User: The target is a tail assembly chaperone, or possibly one domain of it, and the binder is a nanobody.

Target sequence: MTDQPVTEAQPGPKYPHVYVQLTGQDGNAFMVMGLVQRALREAGASKEELDAYLAESMSGDYENLLRVAASWVEVG

Starting nanobody: QVQLQESGGGLVQAGGSLRLSCAASGRTSSLLLTGWFRQAPGKEREFVTAIASTGKLTNYADSVKGRFTISRDNAKNTAYLQMNSLKPEDTAVYYCAGDRDVLGAYLGEYKYWGQGTQVTVSS

The two are predicted to dock like this:
Amino acid sequence: MTDQPVTEAQPGPKYPHVYVQLTGQDGNAFMVMGLVQRALREAGASKEELDAYLAESMSGDYENLLRVAASWVEVG
Amino acid sequence: QVQLQESGGGLVQAGGSLRLSCAASGRTSSLLLTGWFRQAPGKEREFVTAIASTGKLTNYADSVKGRFTISRDNAKNTAYLQMNSLKPEDTAVYYCAGDRDVLGAYLGEYKYWGQGTQVTVSS
């Protein structure tokens, strides 16, 4: 098993074994981004992946931020 | 390696407006967040607002929502804080801060800080 992103599109997150709890947390967009950033870093994501995650997260509104988080890690 | 410089502070009567600027220089591509904090004498520094480098995500402290607006001009590497309906309670030194690490910055642990600009609101 690998923590690397798959080479083809899959219906699950890129890091399916990385979990970030967002429910019961401050709904602050920057807290959400920071929690996912830290979780990806701890899981060994490359600098290029971390940069991509941050760019995707900041490319739109709060709803986009949540969608991007769920595309990278398991969210609860 | 990044320098932040605030400007635009001053004395204003209650109900008035001011616009603060935060000009960034140096390796500005390392800034993903720019925020404003303020500190009144004898009080802890408190979060005011922050904006992502894209300009599309912002957050405001409850005490300033509806009165303050953060924006940025990426061509000038400058963030702005438009402060309307000012109250004596807004009197503080306002600090611009910036970082690439989002979680640390959310916790108020920004890597780069300006020297501050005084805002004084008289009744």
């Amino acid at each position: 098993m690998t923590d690397q992103p798959v080479t083809e599109a899959q219906p699950g997150p890129k890091y399916p074994h990385v979990y970030v709890q967002l429910t019961g947390q401050d709904g602050n967009a920057f807290m959400v981004m920071g929690l996912v950033q830290r979780a990806l870093r701890e899981a060994g994501a490359s600098k290029e992946e971390l940069d991509a995650y941050l760019a995707e997260s900041m490319s739109g509104d709060y709803e986009n931020l949540l969608r991007v988080a769920a595309s990278w890690v398991e969210v609860g | 390696q990044v320098q932040l410089q605030e400007s635009g502070g001053g004395l204003v009567q209650a109900g008035g407006s001011l616009r603060l600027s935060c000009a960034a220089s140096g390796r500005t591509s390392s800034l993903l967040l720019t925020g404003w904090f303020r500190q009144a004498p004898g009080k802890e520094r408190e979060f005011v607002t922050a904006i992502a480098s894209t300009g599309k995500l912002t957050n405001y402290a409850d005490s300033v929502k509806g009165r303050f607006t953060i924006s940025r001009d990426n061509a000038k590497n400058t963030a702005y804080l438009q402060m309307n309906s000012l109250k004596p309670e807004d009197t503080a030194v306002y600090y611009c801060a910036g970082d690439r690490d989002v979680l640390g910055a959310y916790l108020g642990e920004y890597k780069y800080w300006g020297q501050g600009t005084q805002v004084t609101v008289s009744s």

Where does the nanobody sit?

Expert: On a mostly helical patch that includes the target's Phe30, Met31, Gly34, Leu54 and Met58, edged by loop residues such as Asn28 and Asp61. Numbering is sequential along each chain, not by an antibody scheme. Every structure and change in binding here is predicted, not measured.

User: Binder Val102, in CDR3, lies against target Phe30, Met33 and Gly34, with a backbone hydrogen bond to Gln37. Is V102P likely to harm binding?

Expert: No, it likely helps, and it becomes the baseline. Proline gives up the hydrogen bond but keeps the packing and extends it to target Gln37 and Leu54. Its compact ring probably fits the helix face and stiffens the loop.

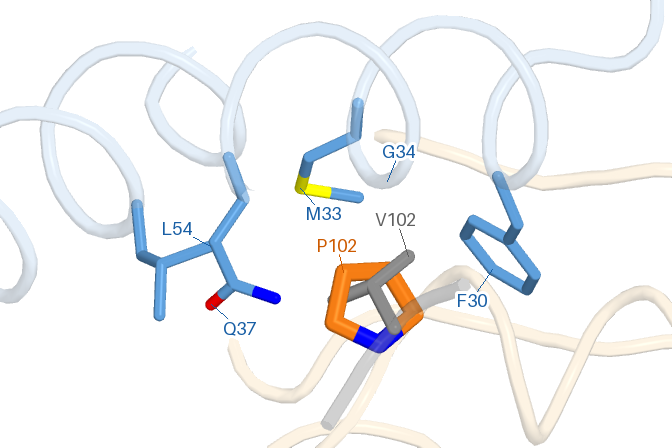
V102P by target Phe30, Met33, Gly34, Gln37 and Leu54, with the old side chain gray, the new orange and the target blue. The close-ups each come from a single predicted structure, whose polar contacts are dashed; the text goes by what most predictions agree on, which may be fewer bonds.

User: Binder Leu57, in CDR2, contacts target Ala29, Phe30 and Asp61. Is L57G a predicted improvement or regression?

Expert: A large regression, with no reliable complex. Glycine removes the side chain and loosens the backbone, so leucine's cover over target Phe30 probably matters.

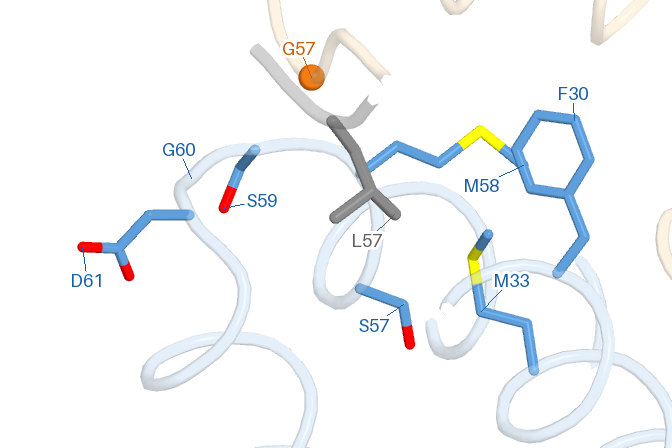
L57G near target Phe30, Met58 and Asp61.

User: In CDR1, Leu32 touches target Met58 and Leu33 touches target Phe30. What happens with L32D and L33E?

Expert: Predicted binding gets much weaker, and the model cannot place the binder with confidence. Burying carboxylates against nonpolar side chains is probably too costly.

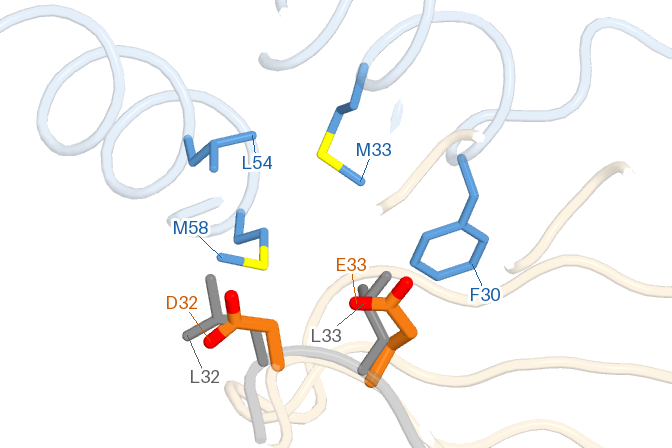
L32D and L33E near target Phe30 and Met58.

User: Take L57Y with D101E. The leucine lies on target Ala29, Phe30 and Asp61, and the aspartate grazes target Gln37. Would the complex be more or less stable?

Expert: Far less stable, by prediction, with no trustworthy arrangement. Tyrosine may be too bulky there, though the glutamate could share the blame.

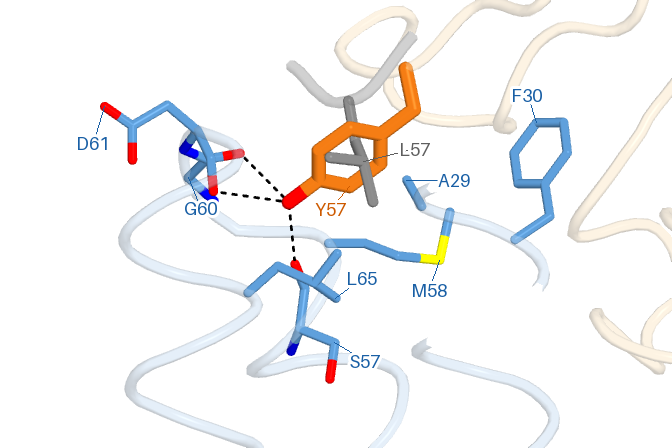
L57Y near target Ala29, Phe30 and Asp61.

User: Binder Pro102 spans target Phe30, Met33, Gly34, Gln37 and Leu54, while binder Leu103 meets Gly34 and Arg38. With P102R and L103I, would the binder hold more firmly?

Expert: No, less firmly in the model. Arginine only brushes target Gln37, and isoleucine moves to Phe30 and Met33. Binder Glu109 gains a salt bridge and Arg100 loses one, but the likelier cost is proline's lost fit.

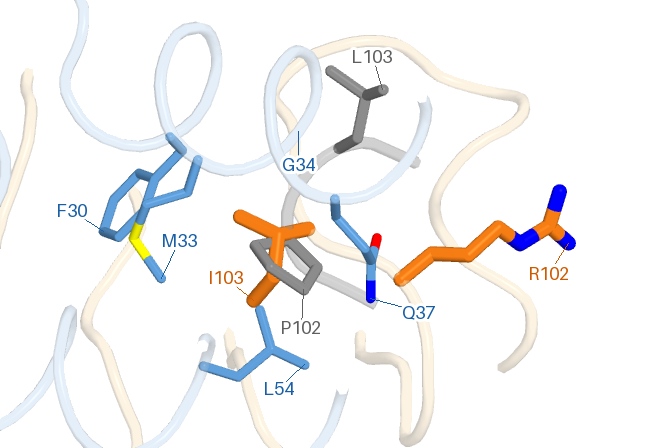
P102R and L103I near target Phe30, Met33 and Gln37, with the old binder laid onto the new pose.

User: Binder Thr54, in CDR2, rests on target Met58 and hydrogen-bonds to its backbone. Pro102 is as before. What is predicted for T54I with P102L?

Expert: Decline. It is steep, and no convincing complex emerges. Isoleucine lacks threonine's hydroxyl and leucine lacks proline's rigidity, so either could be responsible.

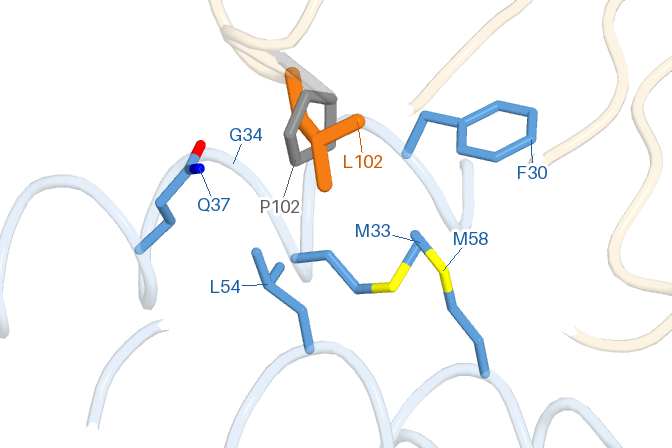
P102L near target Phe30, Met33 and Leu54.

User: In CDR3, Ala105 has no lasting contact, while Tyr106 hydrogen-bonds to target Asp26 and touches Asn28, Phe30 and Met31. Are A105V and Y106P likely to be harmful?

Expert: No, likely beneficial, and both join the baseline. Valine reaches target Phe30, as do binder Ala52 and Asn59, while proline keeps only Met31. Tighter packing around Phe30 seems to outweigh several lost polar bonds.

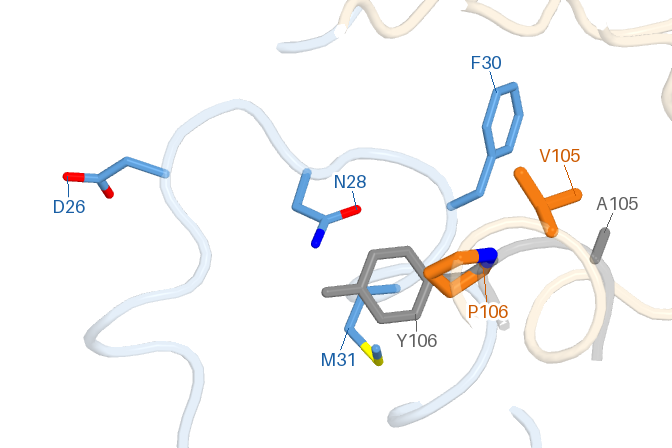
A105V and Y106P near target Asp26, Asn28, Phe30 and Met31.

User: Binder Ser53 skims target Met58, and binder Leu103 lies on Gly34, Leu35 and Arg38. Is S53H with L103Y an improvement or a regression?

Expert: A predicted regression. Histidine settles on target Met58, but the binder shifts and tyrosine lands on target Lys47. Binder Pro102 and Val105 lose packing, which probably explains the drop.

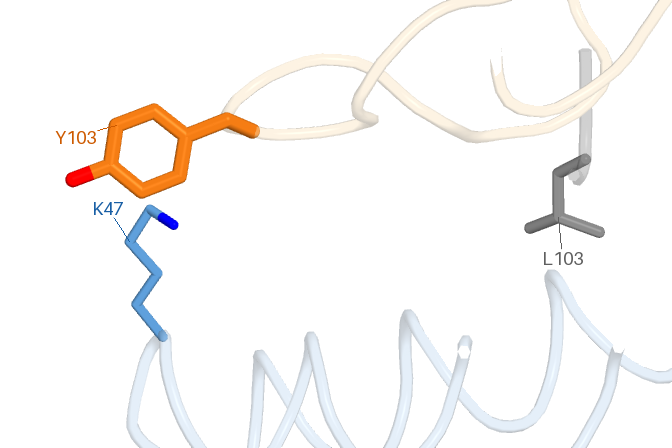
L103Y by target Lys47, with the old binder laid onto the new pose.

User: Binder Ala52, in CDR2, contacts target Phe30 and Met58, and binder Val105 also contacts Phe30. What happens with A52G and V105S?

Expert: Binding is expected to weaken sharply. Glycine hardly reaches either residue and serine makes no stable contact. Both edits strip nonpolar surface from around target Phe30, the likely cause.

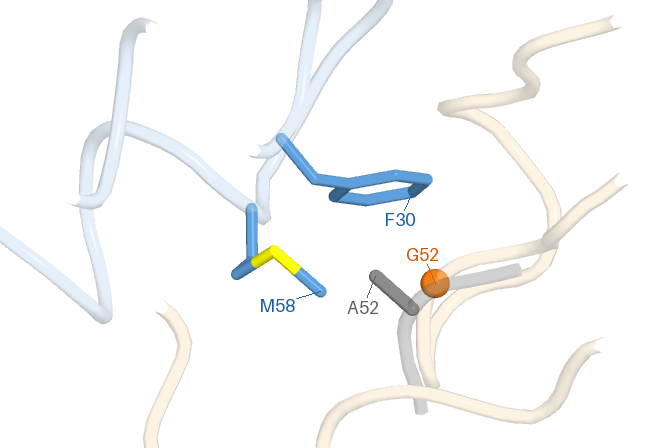
A52G near target Phe30 and Met58.

User: Binder Leu33 touches target Phe30, binder Ser53 skims target Met58, and Leu107 in CDR3 has no regular partner. Would L33I, S53H and L107G make the complex more or less stable?

Expert: More stable in the model, so all three carry forward. Isoleucine touches both target Phe30 and Met58, while histidine stays marginal and glycine makes no contact. The extra packing is a plausible reason, though no edit is isolated.

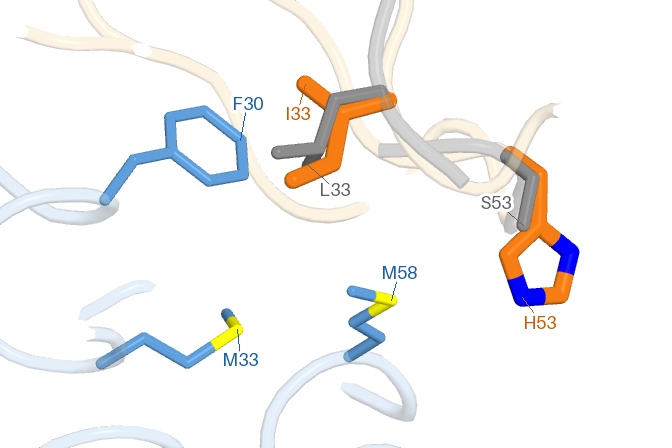
L33I and S53H near target Phe30, Met33 and Met58.

User: Ser30 in CDR1 has no steady contact. Asn59 in CDR2 hydrogen-bonds to target Asn28 and touches Phe30. Would S30D with N59D hold the target more firmly?

Expert: Yes, by prediction, giving a new baseline. Binder Asp59 lies along target Asn28, Ala29 and Phe30 and hydrogen-bonds to the Ala29 backbone. A carboxylate suits the exposed amides at a helix's start, which may explain the gain. Binder Asp30 stays out of contact.

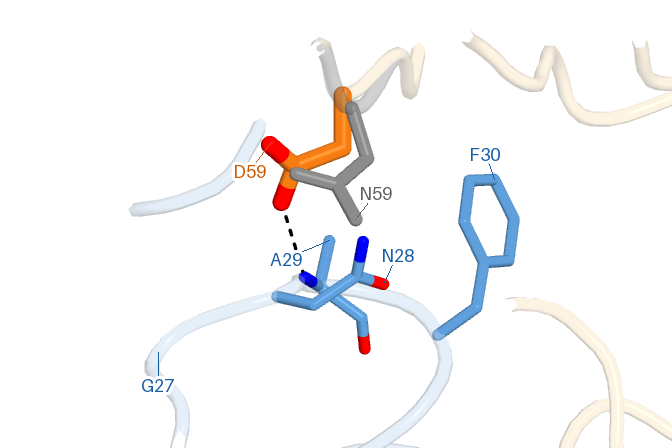
N59D near target Asn28, Ala29 and Phe30.

User: Binder Leu57 covers target Ala29, Phe30 and Asp61, and binder Pro106 meets Asn28 and Met31. A verdict on L57S with P106Q?

Expert: Decline, as modelled. Serine keeps only target Phe30, glutamine just grazes Asn28, and binder Asp59 loses its hydrogen bond. Polar replacements seem to seal this edge poorly.

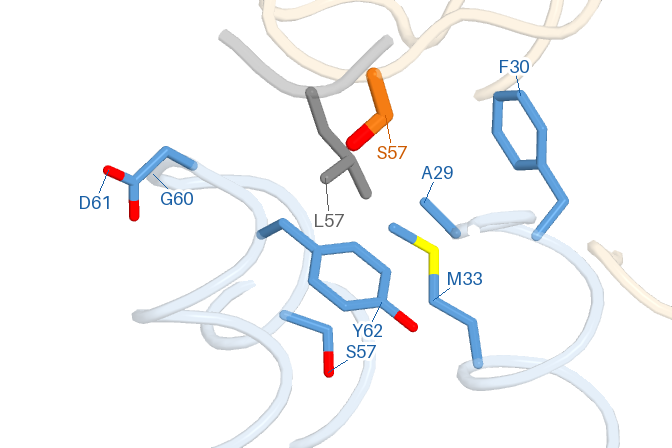
L57S near target Ala29, Phe30 and Asp61.

User: Binder Ala52 sits against target Phe30 and Met58, and Arg100 in CDR3 lightly touches target Asp51. Are A52L and R100F likely to be harmful?

Expert: Yes, likely very harmful. Leucine keeps alanine's partners, but binder Ile33 and Thr54 lose target Met58, suggesting that the extra bulk props the surfaces apart. Phenylalanine finds no partner.

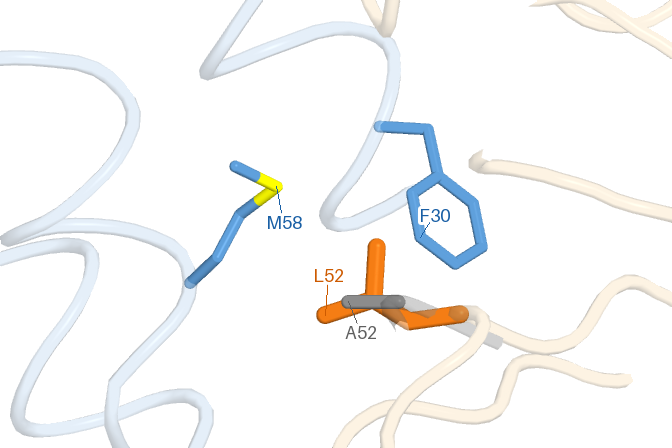
A52L near target Phe30 and Met58.

User: Binder Asp59 bonds to the target's Ala29 backbone, and binder Pro102 lies on the face around target Gly34. Is D59E with P102L an improvement or a regression?

Expert: A large predicted regression. Glutamate keeps aspartate's contacts, but leucine leaves target Phe30 and Gly34 and reaches toward Met58, which binder Ile33 loses. That points to the leucine without proving it.

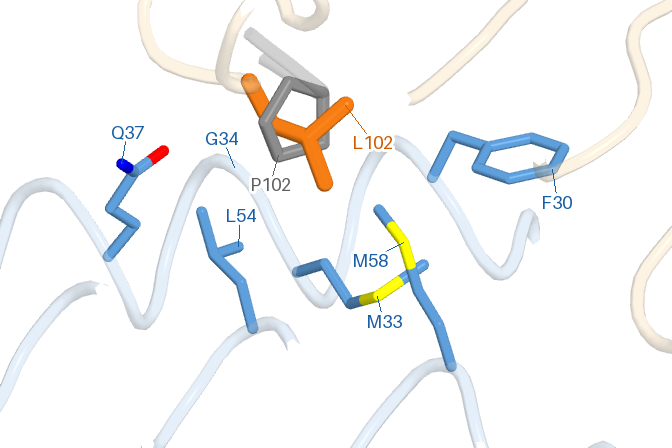
P102L near target Phe30, Gly34, Leu54 and Met58.

User: Binder Thr54 hydrogen-bonds to the target's Met58 backbone, and binder Pro106 touches target Asn28 and Met31. What happens with T54F and P106Y?

Expert: Predicted binding gets weaker. Tyrosine adds bonds to the target's Ala29 and Phe30 backbone, but phenylalanine touches Met58 without a hydrogen bond, and binder Lys56 loses target Ser59 and Gly60. The CDR2 losses may outweigh the additions.

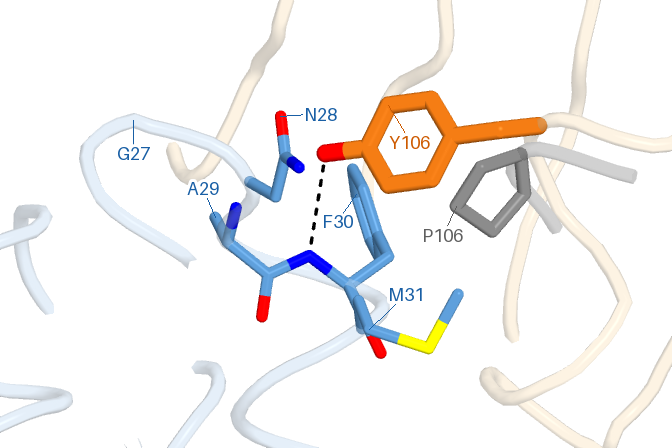
P106Y near target Asn28, Ala29, Phe30 and Met31.

User: Binder Ala52 and Val105 both touch target Phe30, and the alanine also meets Met58. Would A52W with V105W be more or less stable?

Expert: Much less stable, according to the model, which finds no dependable pose. There is probably no room for two tryptophans there.

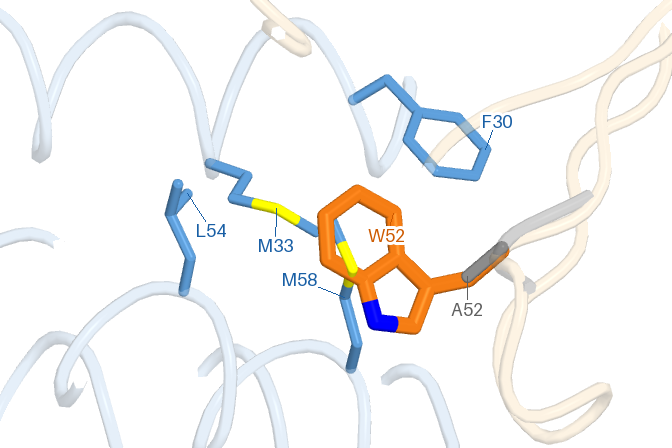
A52W near target Phe30 and Met58, with the variant laid onto the earlier design's pose.

User: Take that same alanine, plus Thr58 in CDR2, which brushes target Ala29 and Phe30. Would A52H with T58G hold more firmly?

Expert: No, far less firmly by prediction, and the placement is uncertain. Histidine may crowd target Phe30 and Met58, and glycine may slacken CDR2.

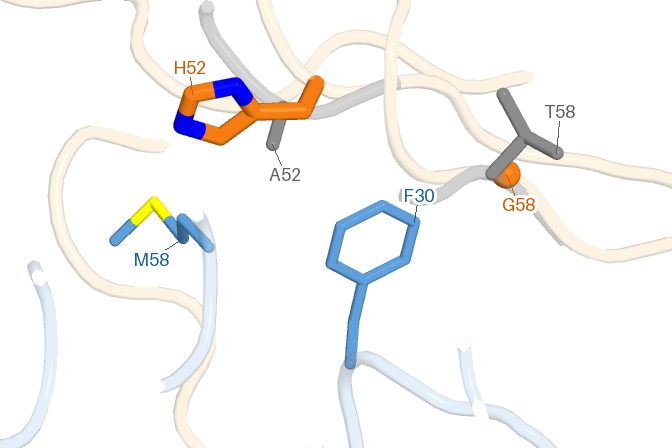
A52H and T58G near target Phe30 and Met58.

User: Binder Leu103 lies on target Gly34, Leu35 and Arg38, and binder Tyr110 has no lasting contact. A verdict on L103Y with Y110L?

Expert: Improvement, as predicted, and both enter the baseline. Tyrosine keeps leucine's partners and adds target Met31, plausibly lying flat over Gly34. Binder Leu110 makes no steady contact. L103Y accompanied a regression earlier, so the surrounding sequence seems to matter, though the contacts don't show why.

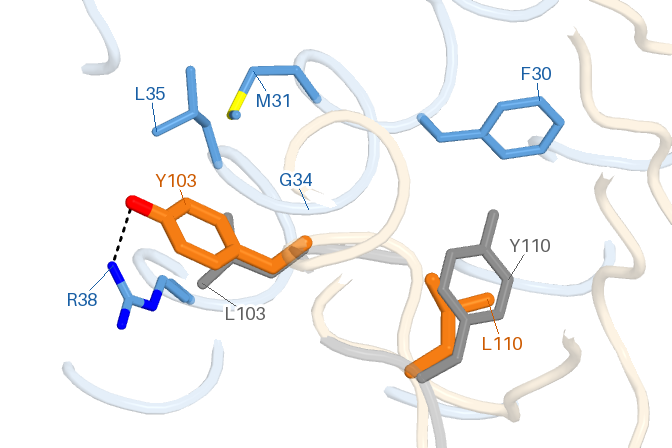
L103Y and Y110L, with target Met31, Gly34, Leu35 and Arg38.

User: Ile51 in CDR2 skims target Phe30, and binder Asp59 lies along target Asn28 to Phe30, bonding to Ala29. Are I51W and D59T likely to be harmful?

Expert: Yes, likely severely. The binder shifts, tryptophan makes no stable contact, and threonine moves to target Gly27 and Tyr62. Binder Ile33 and Thr54 lose target Met58. Tryptophan may distort CDR2, or threonine may anchor it poorly.

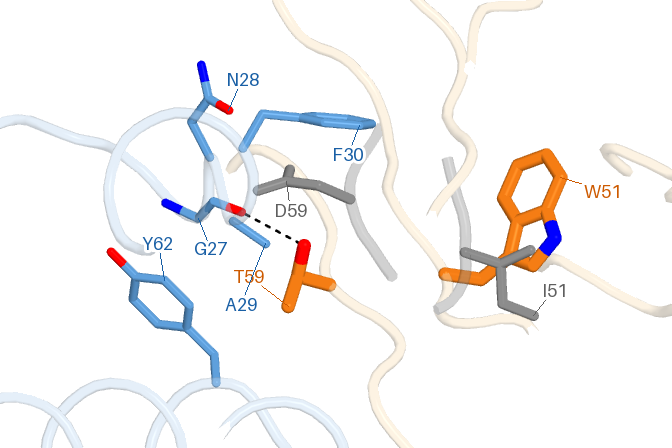
I51W and D59T near target Gly27, Ala29, Phe30 and Tyr62.

User: Which candidate is best overall?

Expert: The one carrying S30D, L33I, S53H, N59D, V102P, L103Y, A105V, Y106P, L107G and Y110L. Its predicted binding is far better than the start's, with a confidently modelled interface.

Final sequence: QVQLQESGGGLVQAGGSLRLSCAASGRTSDLLITGWFRQAPGKEREFVTAIAHTGKLTDYADSVKGRFTISRDNAKNTAYLQMNSLKPEDTAVYYCAGDRDPYGVPGGELKYWGQGTQVTVSS

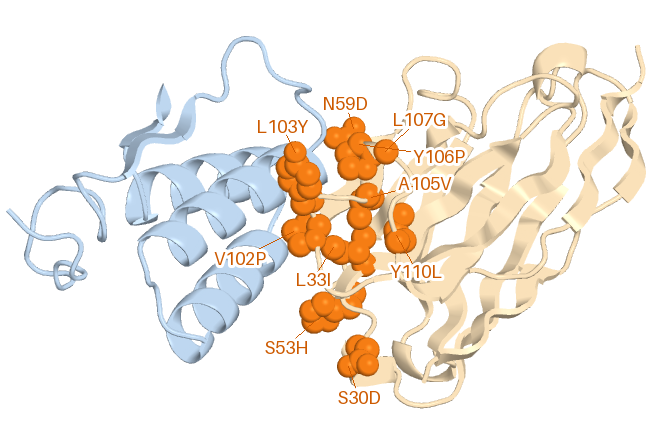
The final complex, with the target pale blue, the binder pale orange and the changed side chains as orange spheres.

User: So what does this target want from a binder?

Expert: The predictions favor close nonpolar packing around target Phe30 and Met58, supplied by binder Leu32, Ile33, a small Ala52, Leu57 and Val105. In CDR3 they favor compact prolines at 102 and 106 and, in this setting, tyrosine at 103 across target Gly34. Binder Thr54 and Asp59 add hydrogen bonds to the target's backbone at Met58 and Ala29.

They disfavor charges at binder positions 32 and 33, anything larger or smaller than alanine at 52, losing the hydroxyl at 54, replacing leucine at 57, and long side chains at 102. Only V102P and L57G appear as single edits, so the other preferences are inferred from combinations.